# Antibody Fv substitutions against a Chloroflexota four helix bundle protein

Target, a four helix bundle protein from Chloroflexota (possibly a single domain of it): MPVQSLEEIEIFKLAEEISDKWWNIVSSWSPFAKDTIGKQLVRAVDSIGANIAESYGRYHFAEKINHLYYSRGSLYEAKFFARRALKRKLVDQATYDNMLGDLSKLAPMLNAYIKSKRTQKKNA

Starting Fv, with heavy and light chains each numbered sequentially: VH: QVQLQQWGAGLLKPSETLSLTCAVYGGSVKGYSWSWIRQPPGKGLEWIGEIDPLGDIDYNPSLKSRVTISVDTSKNQFSLKLSSVTAADTAVYYCARYYFRADGFGMQNWGQGTLVTVSS VL: DVVMTQSPLSLPVTPGEPASISCRSSQSLADELGMYLFDWYLQKPGQSPQLLIYLLEVQASGVPDRFSGSGSGTDFTLKISRVEAEDVGVYYCMQSTHEPKTFGQGTKVEIK

Computed backbone of the complex, before any changes:
Amino acid sequence: MPVQSLEEIEIFKLAEEISDKWWNIVSSWSPFAKDTIGKQLVRAVDSIGANIAESYGRYHFAEKINHLYYSRGSLYEAKFFARRALKRKLVDQATYDNMLGDLSKLAPMLNAYIKSKRTQKKNA
Amino acid sequence: QVQLQQWGAGLLKPSETLSLTCAVYGGSVKGYSWSWIRQPPGKGLEWIGEIDPLGDIDYNPSLKSRVTISVDTSKNQFSLKLSSVTAADTAVYYCARYYFRADGFGMQNWGQGTLVTVSS
Amino acid sequence: DVVMTQSPLSLPVTPGEPASISCRSSQSLADELGMYLFDWYLQKPGQSPQLLIYLLEVQASGVPDRFSGSGSGTDFTLKISRVEAEDVGVYYCMQSTHEPKTFGQGTKVEIK
């Protein structure tokens, strides 16, 4: 099988799509909200894709797997800040449900990708 | 490297208020979650509550009516108060940082523990 | 509250041999994203607890490769592939998926 470029990997494409969507949500907030919870939310959601990219660039399976764990951790951080944004009324319930839906698409794909890499490490 | 140092009165009478302080060294109290956990002598661990990086607090429902957790950012400290103590509150009390970042989760940093004894 | 039940409660071990600790929860620990906010802690004699494993299976910094975590749903396992003398102490599972956070009752590991 030819080696896919990073930009062709479905989970990375989805992570970037979600990051751009959440950026647009945050960009409409007040300056105070952007400078506090908005920064944290954008950093967390961008880190999902950034850690997938870091994993892609690593040679050893152990390092690849660690960065995918970091990506999964970032996914949970993004959920945490999205939930806080709802509580602070920076997003309404419908927007929050859509944001949780975005993460719910990514999470099983990321878990499957991690499992695939763990299997490859065992067989190497 | 973050280190936690805790202190407070170790001997209380029933009905008094337990008051413990945890100082944070090698890092900031801002931007993390901070937890209190207790361990009665010879028994397991019980989570008391925590304050998250945005200032929201969760308490164990079993203690919620008597417990207060607070943060003093100017001193880089956080605190526990437990009112109306009884002998059942005798335990070693721990402070901890609940870390949640891409590179780690969980209670990664713990204070040294403070034995609090409530006399009869 | 989610009840976390460990077995065995006492585990005598011989250095160099494997060991396994079970933890069961009274309800599923998978959140709506399929993630498990599930940790293992070790409290060595006279010390504060220390984190071993977080998010079900991820080794904390500085934790030897001989420690591994696994599980799903309500059933979880900590394995030590080759026990060393320094591994003695009380092991606790903990869940953060549901409020309040709750610990198992502990498994005391000691040398035979």

None of these antibodies has been made or assayed, and all structures and effects on binding are computed predictions.

## Trial 1: light L33T

Light L33T, in CDR-L1, is predicted to diminish binding relative to the starting design. It replaces a hydrophobic leucine with a smaller, more polar threonine. Neither version can be placed reliably on the target, so no contact accounts for the difference. The starting design is retained.

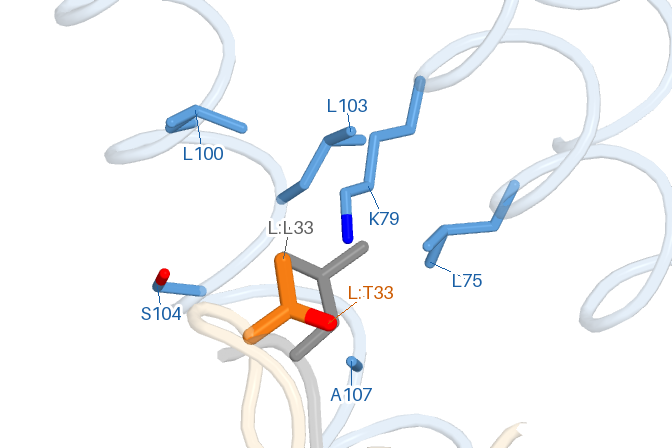
Light L33T is shown with target Leu75, Lys79, Leu100, Leu103, Ser104 and Ala107, with the old side chain in gray, the new one in orange and target residues in blue. The close-ups each come from a single predicted structure, whose polar contacts are dashed; the discussion ignores those that don't recur across predictions.

## Trial 2: heavy D103L + light D31F

With heavy D103L + light D31F, the modelled interaction gets weaker. Two aspartates, in CDR-H3 and CDR-L1 respectively, give way to hydrophobic residues. The binding mode is uncertain both before and after, and the effects of the two substitutions cannot be separated. Neither is kept.

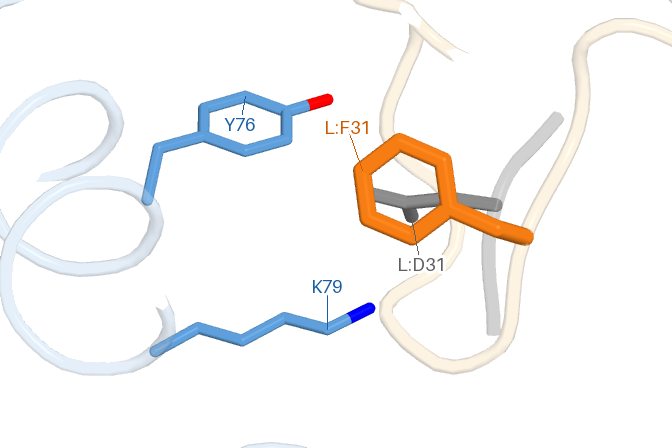
Light D31F is shown with target Tyr76 and Lys79.

## Trial 3: heavy L54F + light E57D

Heavy L54F + light E57D is predicted to boost binding. A well-defined complex now emerges. In CDR-H2, heavy Phe54 rests against target Ile37, Phe81, Arg84 and Arg88, and its backbone hydrogen-bonds to Arg88. In CDR-L2, light Asp57 forms salt bridges with target Arg72 and Arg118.

An aromatic ring plausibly suits a patch of hydrophobic side chains and long arginines, while a carboxylate complements the second, basic site. Either could contribute to the gain. Both are carried forward in the best design so far.

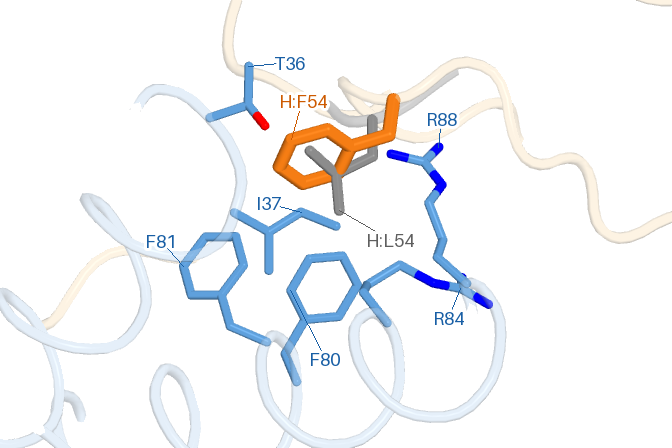
Heavy L54F is shown with target Thr36, Ile37, Phe80, Phe81, Arg84 and Arg88.

## Trial 4: light D31N + light L55I

The modelled interaction becomes weaker with light D31N + light L55I. Beforehand, light Asp31 lies against target Tyr76, hydrogen-bonds to it and forms a salt bridge with target Lys79. Light Leu55, in CDR-L2, also contacts that tyrosine.

Asparagine removes the charge, and isoleucine moves a branch closer to the backbone. The complex is no longer reliably defined, perhaps because both changes disturb the fit around target Tyr76. The pair is discarded.

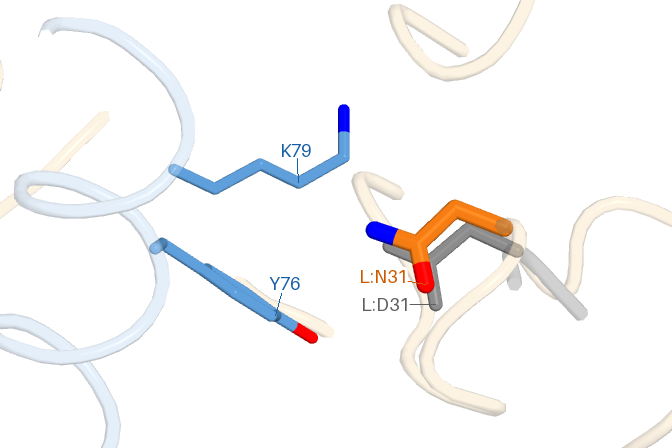
Light D31N is shown with target Tyr76 and Lys79.

## Trial 5: heavy R101K + light L33E

Heavy R101K + light L33E is predicted to diminish binding sharply. In the best design so far, heavy Arg101 of CDR-H3 only grazes target Glu77, while light Leu33 sits against target Leu103 and Ser104. The variant has no dependable placement.

A carboxylate beside a target leucine may be unfavorable, although the change from arginine to lysine could also matter. Neither substitution is retained.

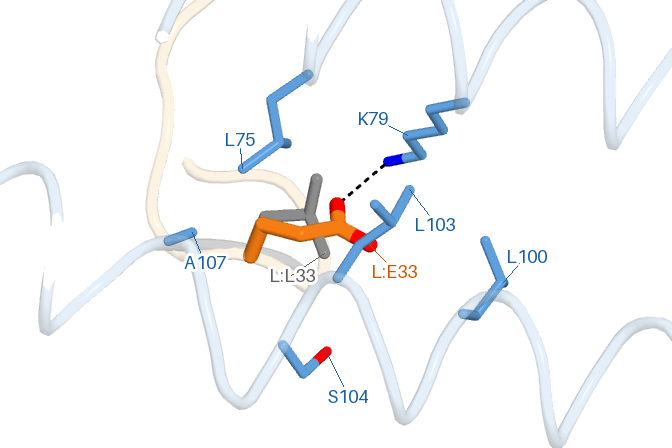
Light L33E is shown with target Leu75, Lys79, Leu100, Leu103, Ser104 and Ala107.

## Trial 6: light L37F

On its own, light L37F makes the modelled interaction weaker. Light Leu37, in CDR-L1, contacts target Tyr76, whereas with phenylalanine the binding mode becomes uncertain. A broad, rigid ring may fit poorly among the other binder residues gathered around this tyrosine. Leucine stays.

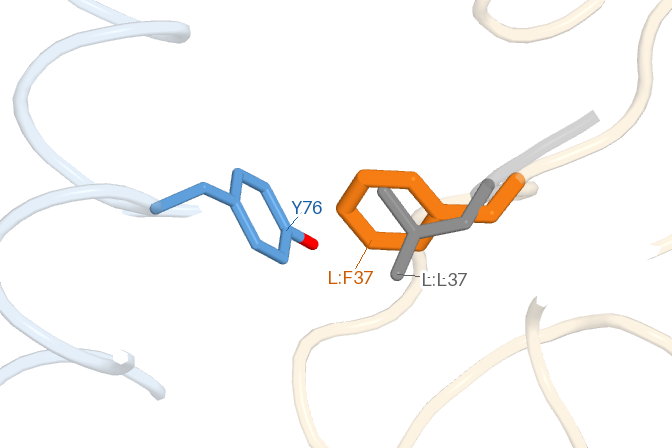
Light L37F is shown with target Tyr76.

## Trial 7: heavy D103K

The single substitution heavy D103K is predicted to boost binding. Both aspartate and lysine lie against target Tyr70, so the contacts alone do not explain the gain. Lysine's long, positively charged side chain may be a better partner for an aromatic face than a short carboxylate. Heavy Lys103 joins the best design so far.

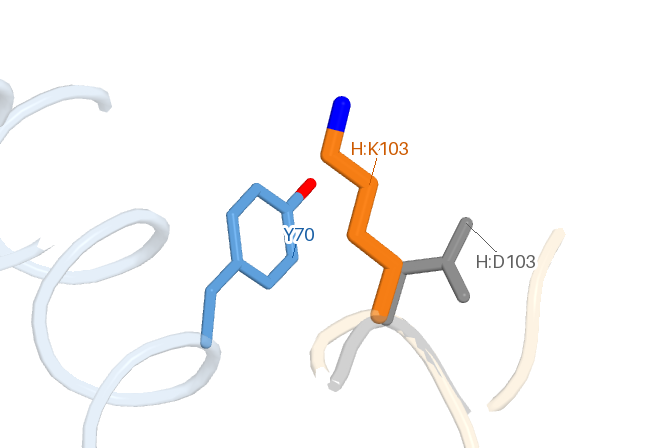
Heavy D103K is shown with target Tyr70.

## Trial 8: light L37R + light D57E

Light L37R + light D57E makes the modelled interaction stronger. Light Arg37 preserves the contact with target Tyr76, and its flexible chain may fit where the phenylalanine ring did not. Light Glu57, a return to the starting residue, keeps the salt bridge with target Arg72 and loses the one with Arg118. It also lies against target Tyr69 and hydrogen-bonds to it.

Elsewhere, heavy Asp56 gains a salt bridge with target Lys87, and light Glu99 loses one with target Arg83. The benefit cannot be assigned to either substitution alone, and both are carried forward.

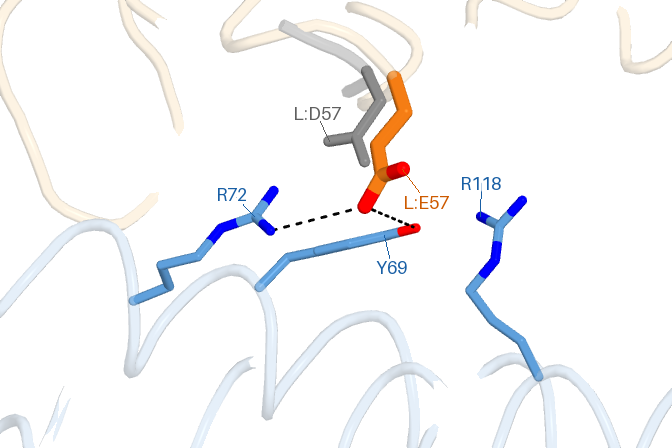
Light D57E is shown with target Tyr69, Arg72 and Arg118.

## Trial 9: heavy R101N + light E99T

For heavy R101N + light E99T, the modelled interaction gets much weaker. Heavy Asn101 brushes target Gly73 and Glu77, where arginine brushed only Glu77. Light position 99, in CDR-L3, has no persistent target contact as either residue.

Light Glu32 and Leu33 gain contact with target Lys79, but heavy Phe100 loses target Tyr76 and light Glu57 loses its hydrogen bond to target Tyr69. This suggests an indirect effect on how the loops sit. The pair is dropped.

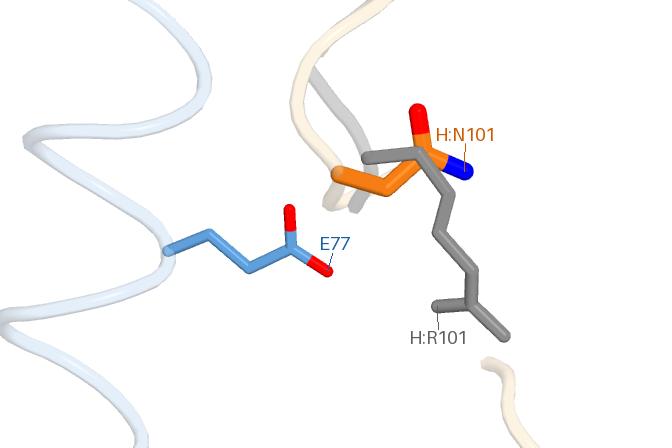
Heavy R101N is shown with target Glu77.

## Trial 10: heavy S33F + light P100S

Heavy S33F + light P100S is predicted to boost binding. In CDR-H1, heavy Ser33 has no lasting target contact, whereas phenylalanine reaches target Phe80. Light position 100, in CDR-L3, makes no consistent contact before or after.

The new aromatic contact is a plausible source of the gain, though removing a proline could also help by altering the loop. Both substitutions enter the best design so far.

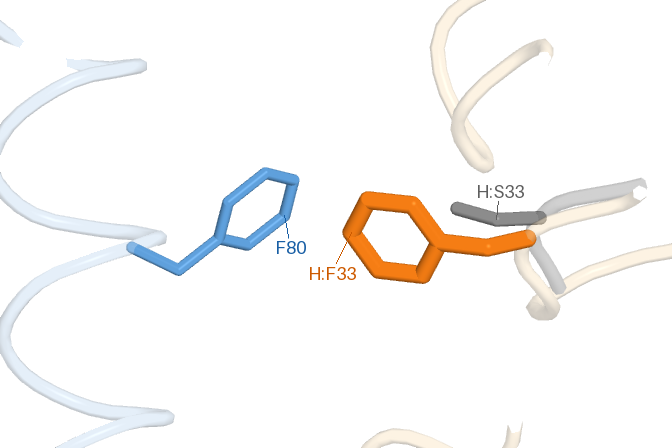
Heavy S33F is shown with target Phe80.

## Trial 11: heavy P53N + heavy D56G

The CDR-H2 pair heavy P53N + heavy D56G is predicted to diminish binding. Heavy Pro53 lightly touches target Phe80, and heavy Asp56 forms salt bridges with target Arg84 and Lys87. Neither replacement maintains a target contact.

Heavy Phe54 also loses target Arg84, light Met35 loses target Ala107, and heavy Arg101 comes close to the similarly charged target Arg43. Lost charge pairing and a more flexible loop may both contribute. The pair is not kept.

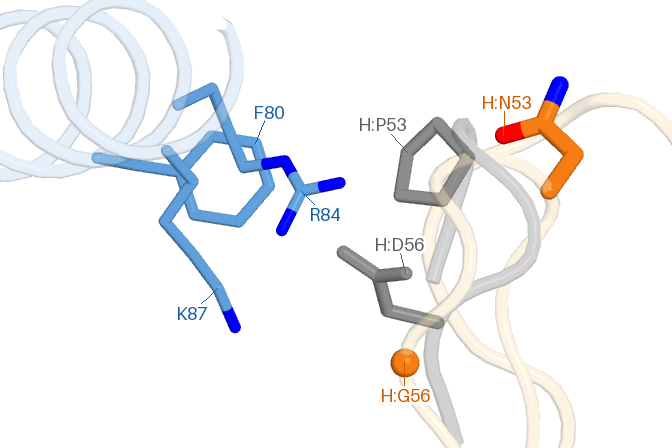
Heavy D56G and heavy P53N are shown with target Phe80, Arg84 and Lys87.

## Trial 12: heavy F100I

With heavy F100I alone, the modelled interaction gets weaker. Heavy Phe100, in CDR-H3, spans target Tyr76, Glu77 and Phe80, while isoleucine retains only the last two. Heavy Phe54 also loses target Phe80, and heavy Ala102 loses target Ser74.

A new salt bridge from heavy Asp52 to target Arg84 and a backbone hydrogen bond from heavy Phe54 to target Arg88 do not compensate. The larger ring appears better suited to spanning the two target aromatics, and phenylalanine stays.

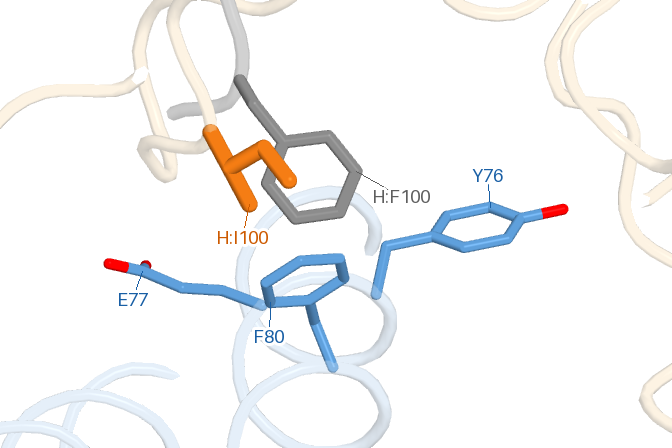
Heavy F100I is shown with target Tyr76, Glu77 and Phe80.

## Trial 13: heavy R101T + light Y36L

Heavy R101T + light Y36L is predicted to diminish binding. Heavy Thr101 makes only glancing contact with target Gly73 and Glu77, much as arginine did with Glu77. In CDR-L1, light Leu36 keeps the backbone hydrogen bond that tyrosine made to target Tyr76. These nearly unchanged contacts leave the loss unexplained, and both substitutions are set aside.

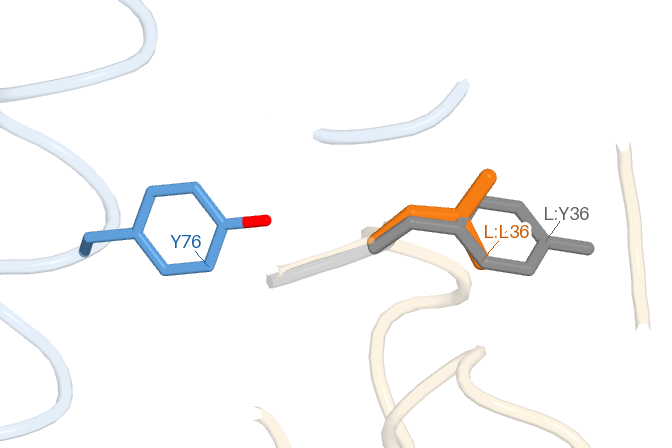
Light Y36L is shown with target Tyr76.

## Trial 14: light D31Y + light Y36T

Light D31Y + light Y36T leaves the modelled interaction far weaker. Light Asp31 and the backbone of light Tyr36 both hydrogen-bond to target Tyr76, and neither replacement holds a stable target contact.

Light Leu55 also loses target Tyr76, light Met35 loses target Ala107, and heavy Phe54 loses target Phe80. Heavy Arg101 again approaches target Arg43. Such widespread changes suggest that CDR-L1 helps position the whole Fv. Neither substitution is kept.

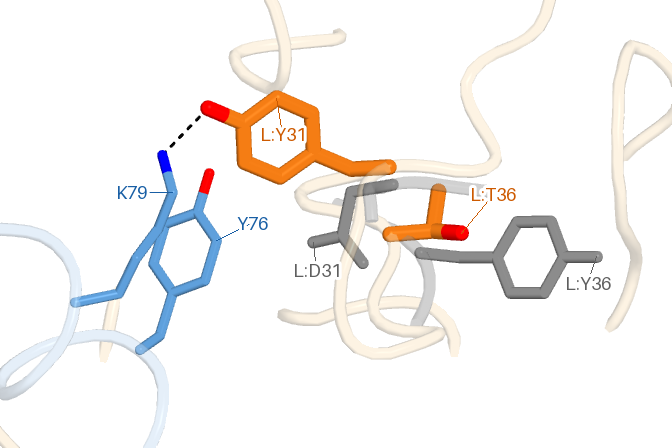
Light D31Y and light Y36T are shown with target Tyr76 and Lys79.

## Trial 15: light E32L + light E57Q

Light E32L + light E57Q is predicted to diminish binding substantially. In CDR-L1, light Glu32 lies along target Lys79 and forms a salt bridge with it, whereas leucine offers only a backbone hydrogen bond to target Ser104. Light Gln57 still contacts target Tyr69 but no longer hydrogen-bonds to it, and a hydrogen bond replaces the salt bridge with target Arg72.

Light Met35 gains contact with target Leu75, but this apparently cannot offset the loss of both charge pairs. The glutamates are retained.

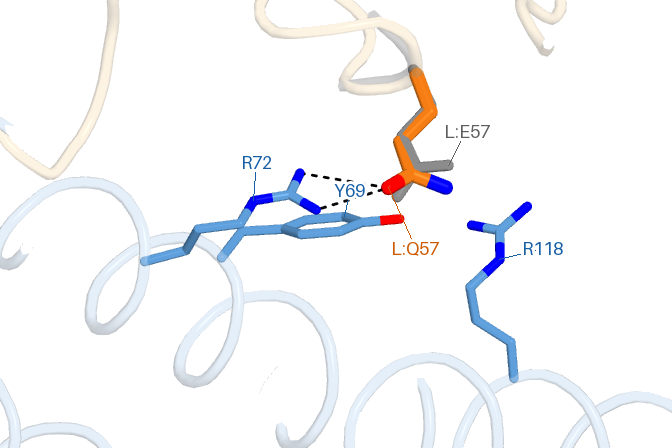
Light E57Q is shown with target Tyr69, Arg72 and Arg118.

## Final design

The best design overall is that of trial 10, which differs from the start by heavy S33F + heavy L54F + heavy D103K + light L37R + light P100S. It has a well-defined modelled interface and is predicted to bind much more strongly than the starting design.

Final Fv: VH: QVQLQQWGAGLLKPSETLSLTCAVYGGSVKGYFWSWIRQPPGKGLEWIGEIDPFGDIDYNPSLKSRVTISVDTSKNQFSLKLSSVTAADTAVYYCARYYFRAKGFGMQNWGQGTLVTVSS VL: DVVMTQSPLSLPVTPGEPASISCRSSQSLADELGMYRFDWYLQKPGQSPQLLIYLLEVQASGVPDRFSGSGSGTDFTLKISRVEAEDVGVYYCMQSTHESKTFGQGTKVEIK

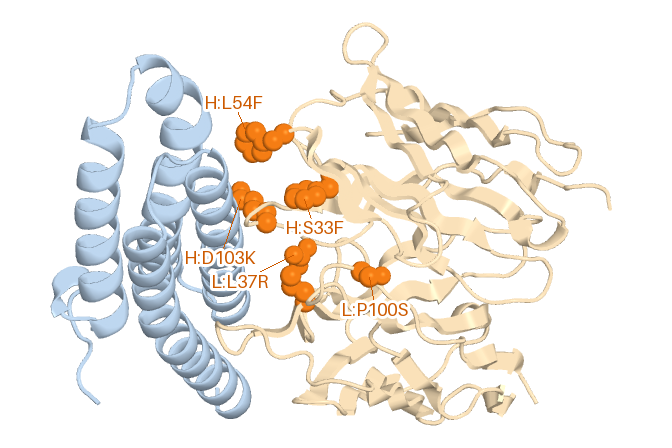
The final complex is shown with the target in pale blue, the binder in pale orange and side chains that differ from the start as orange spheres.

## What the predictions favor

The predictions favor a close fit around the target's helical aromatic residues. Target Tyr76 is surrounded by heavy Phe100 and Phe105 and light Met35, Arg37 and Leu55, with hydrogen bonds from light Asp31 and the light Tyr36 backbone. Phenylalanines at heavy 33, 54 and 100 cover target Phe80. Heavy Lys103 is preferred to aspartate beside target Tyr70, and hydrophobic light Leu33 meets target Leu103.

Around these contacts, the favored designs pair acidic side chains with basic target residues: heavy Asp56 with Arg84 and Lys87, light Glu32 with Lys79, and light Glu57 with Arg72.

The clearest changes to avoid, each tested alone, are phenylalanine at light 37, isoleucine at heavy 100 and, with less structural support, threonine at light 33. Predicted binding also falls in every variant that neutralizes one of those three acids or replaces light Asp31, light Tyr36 or heavy Arg101. These changes always come in pairs, so the case for keeping each residue is suggestive rather than established.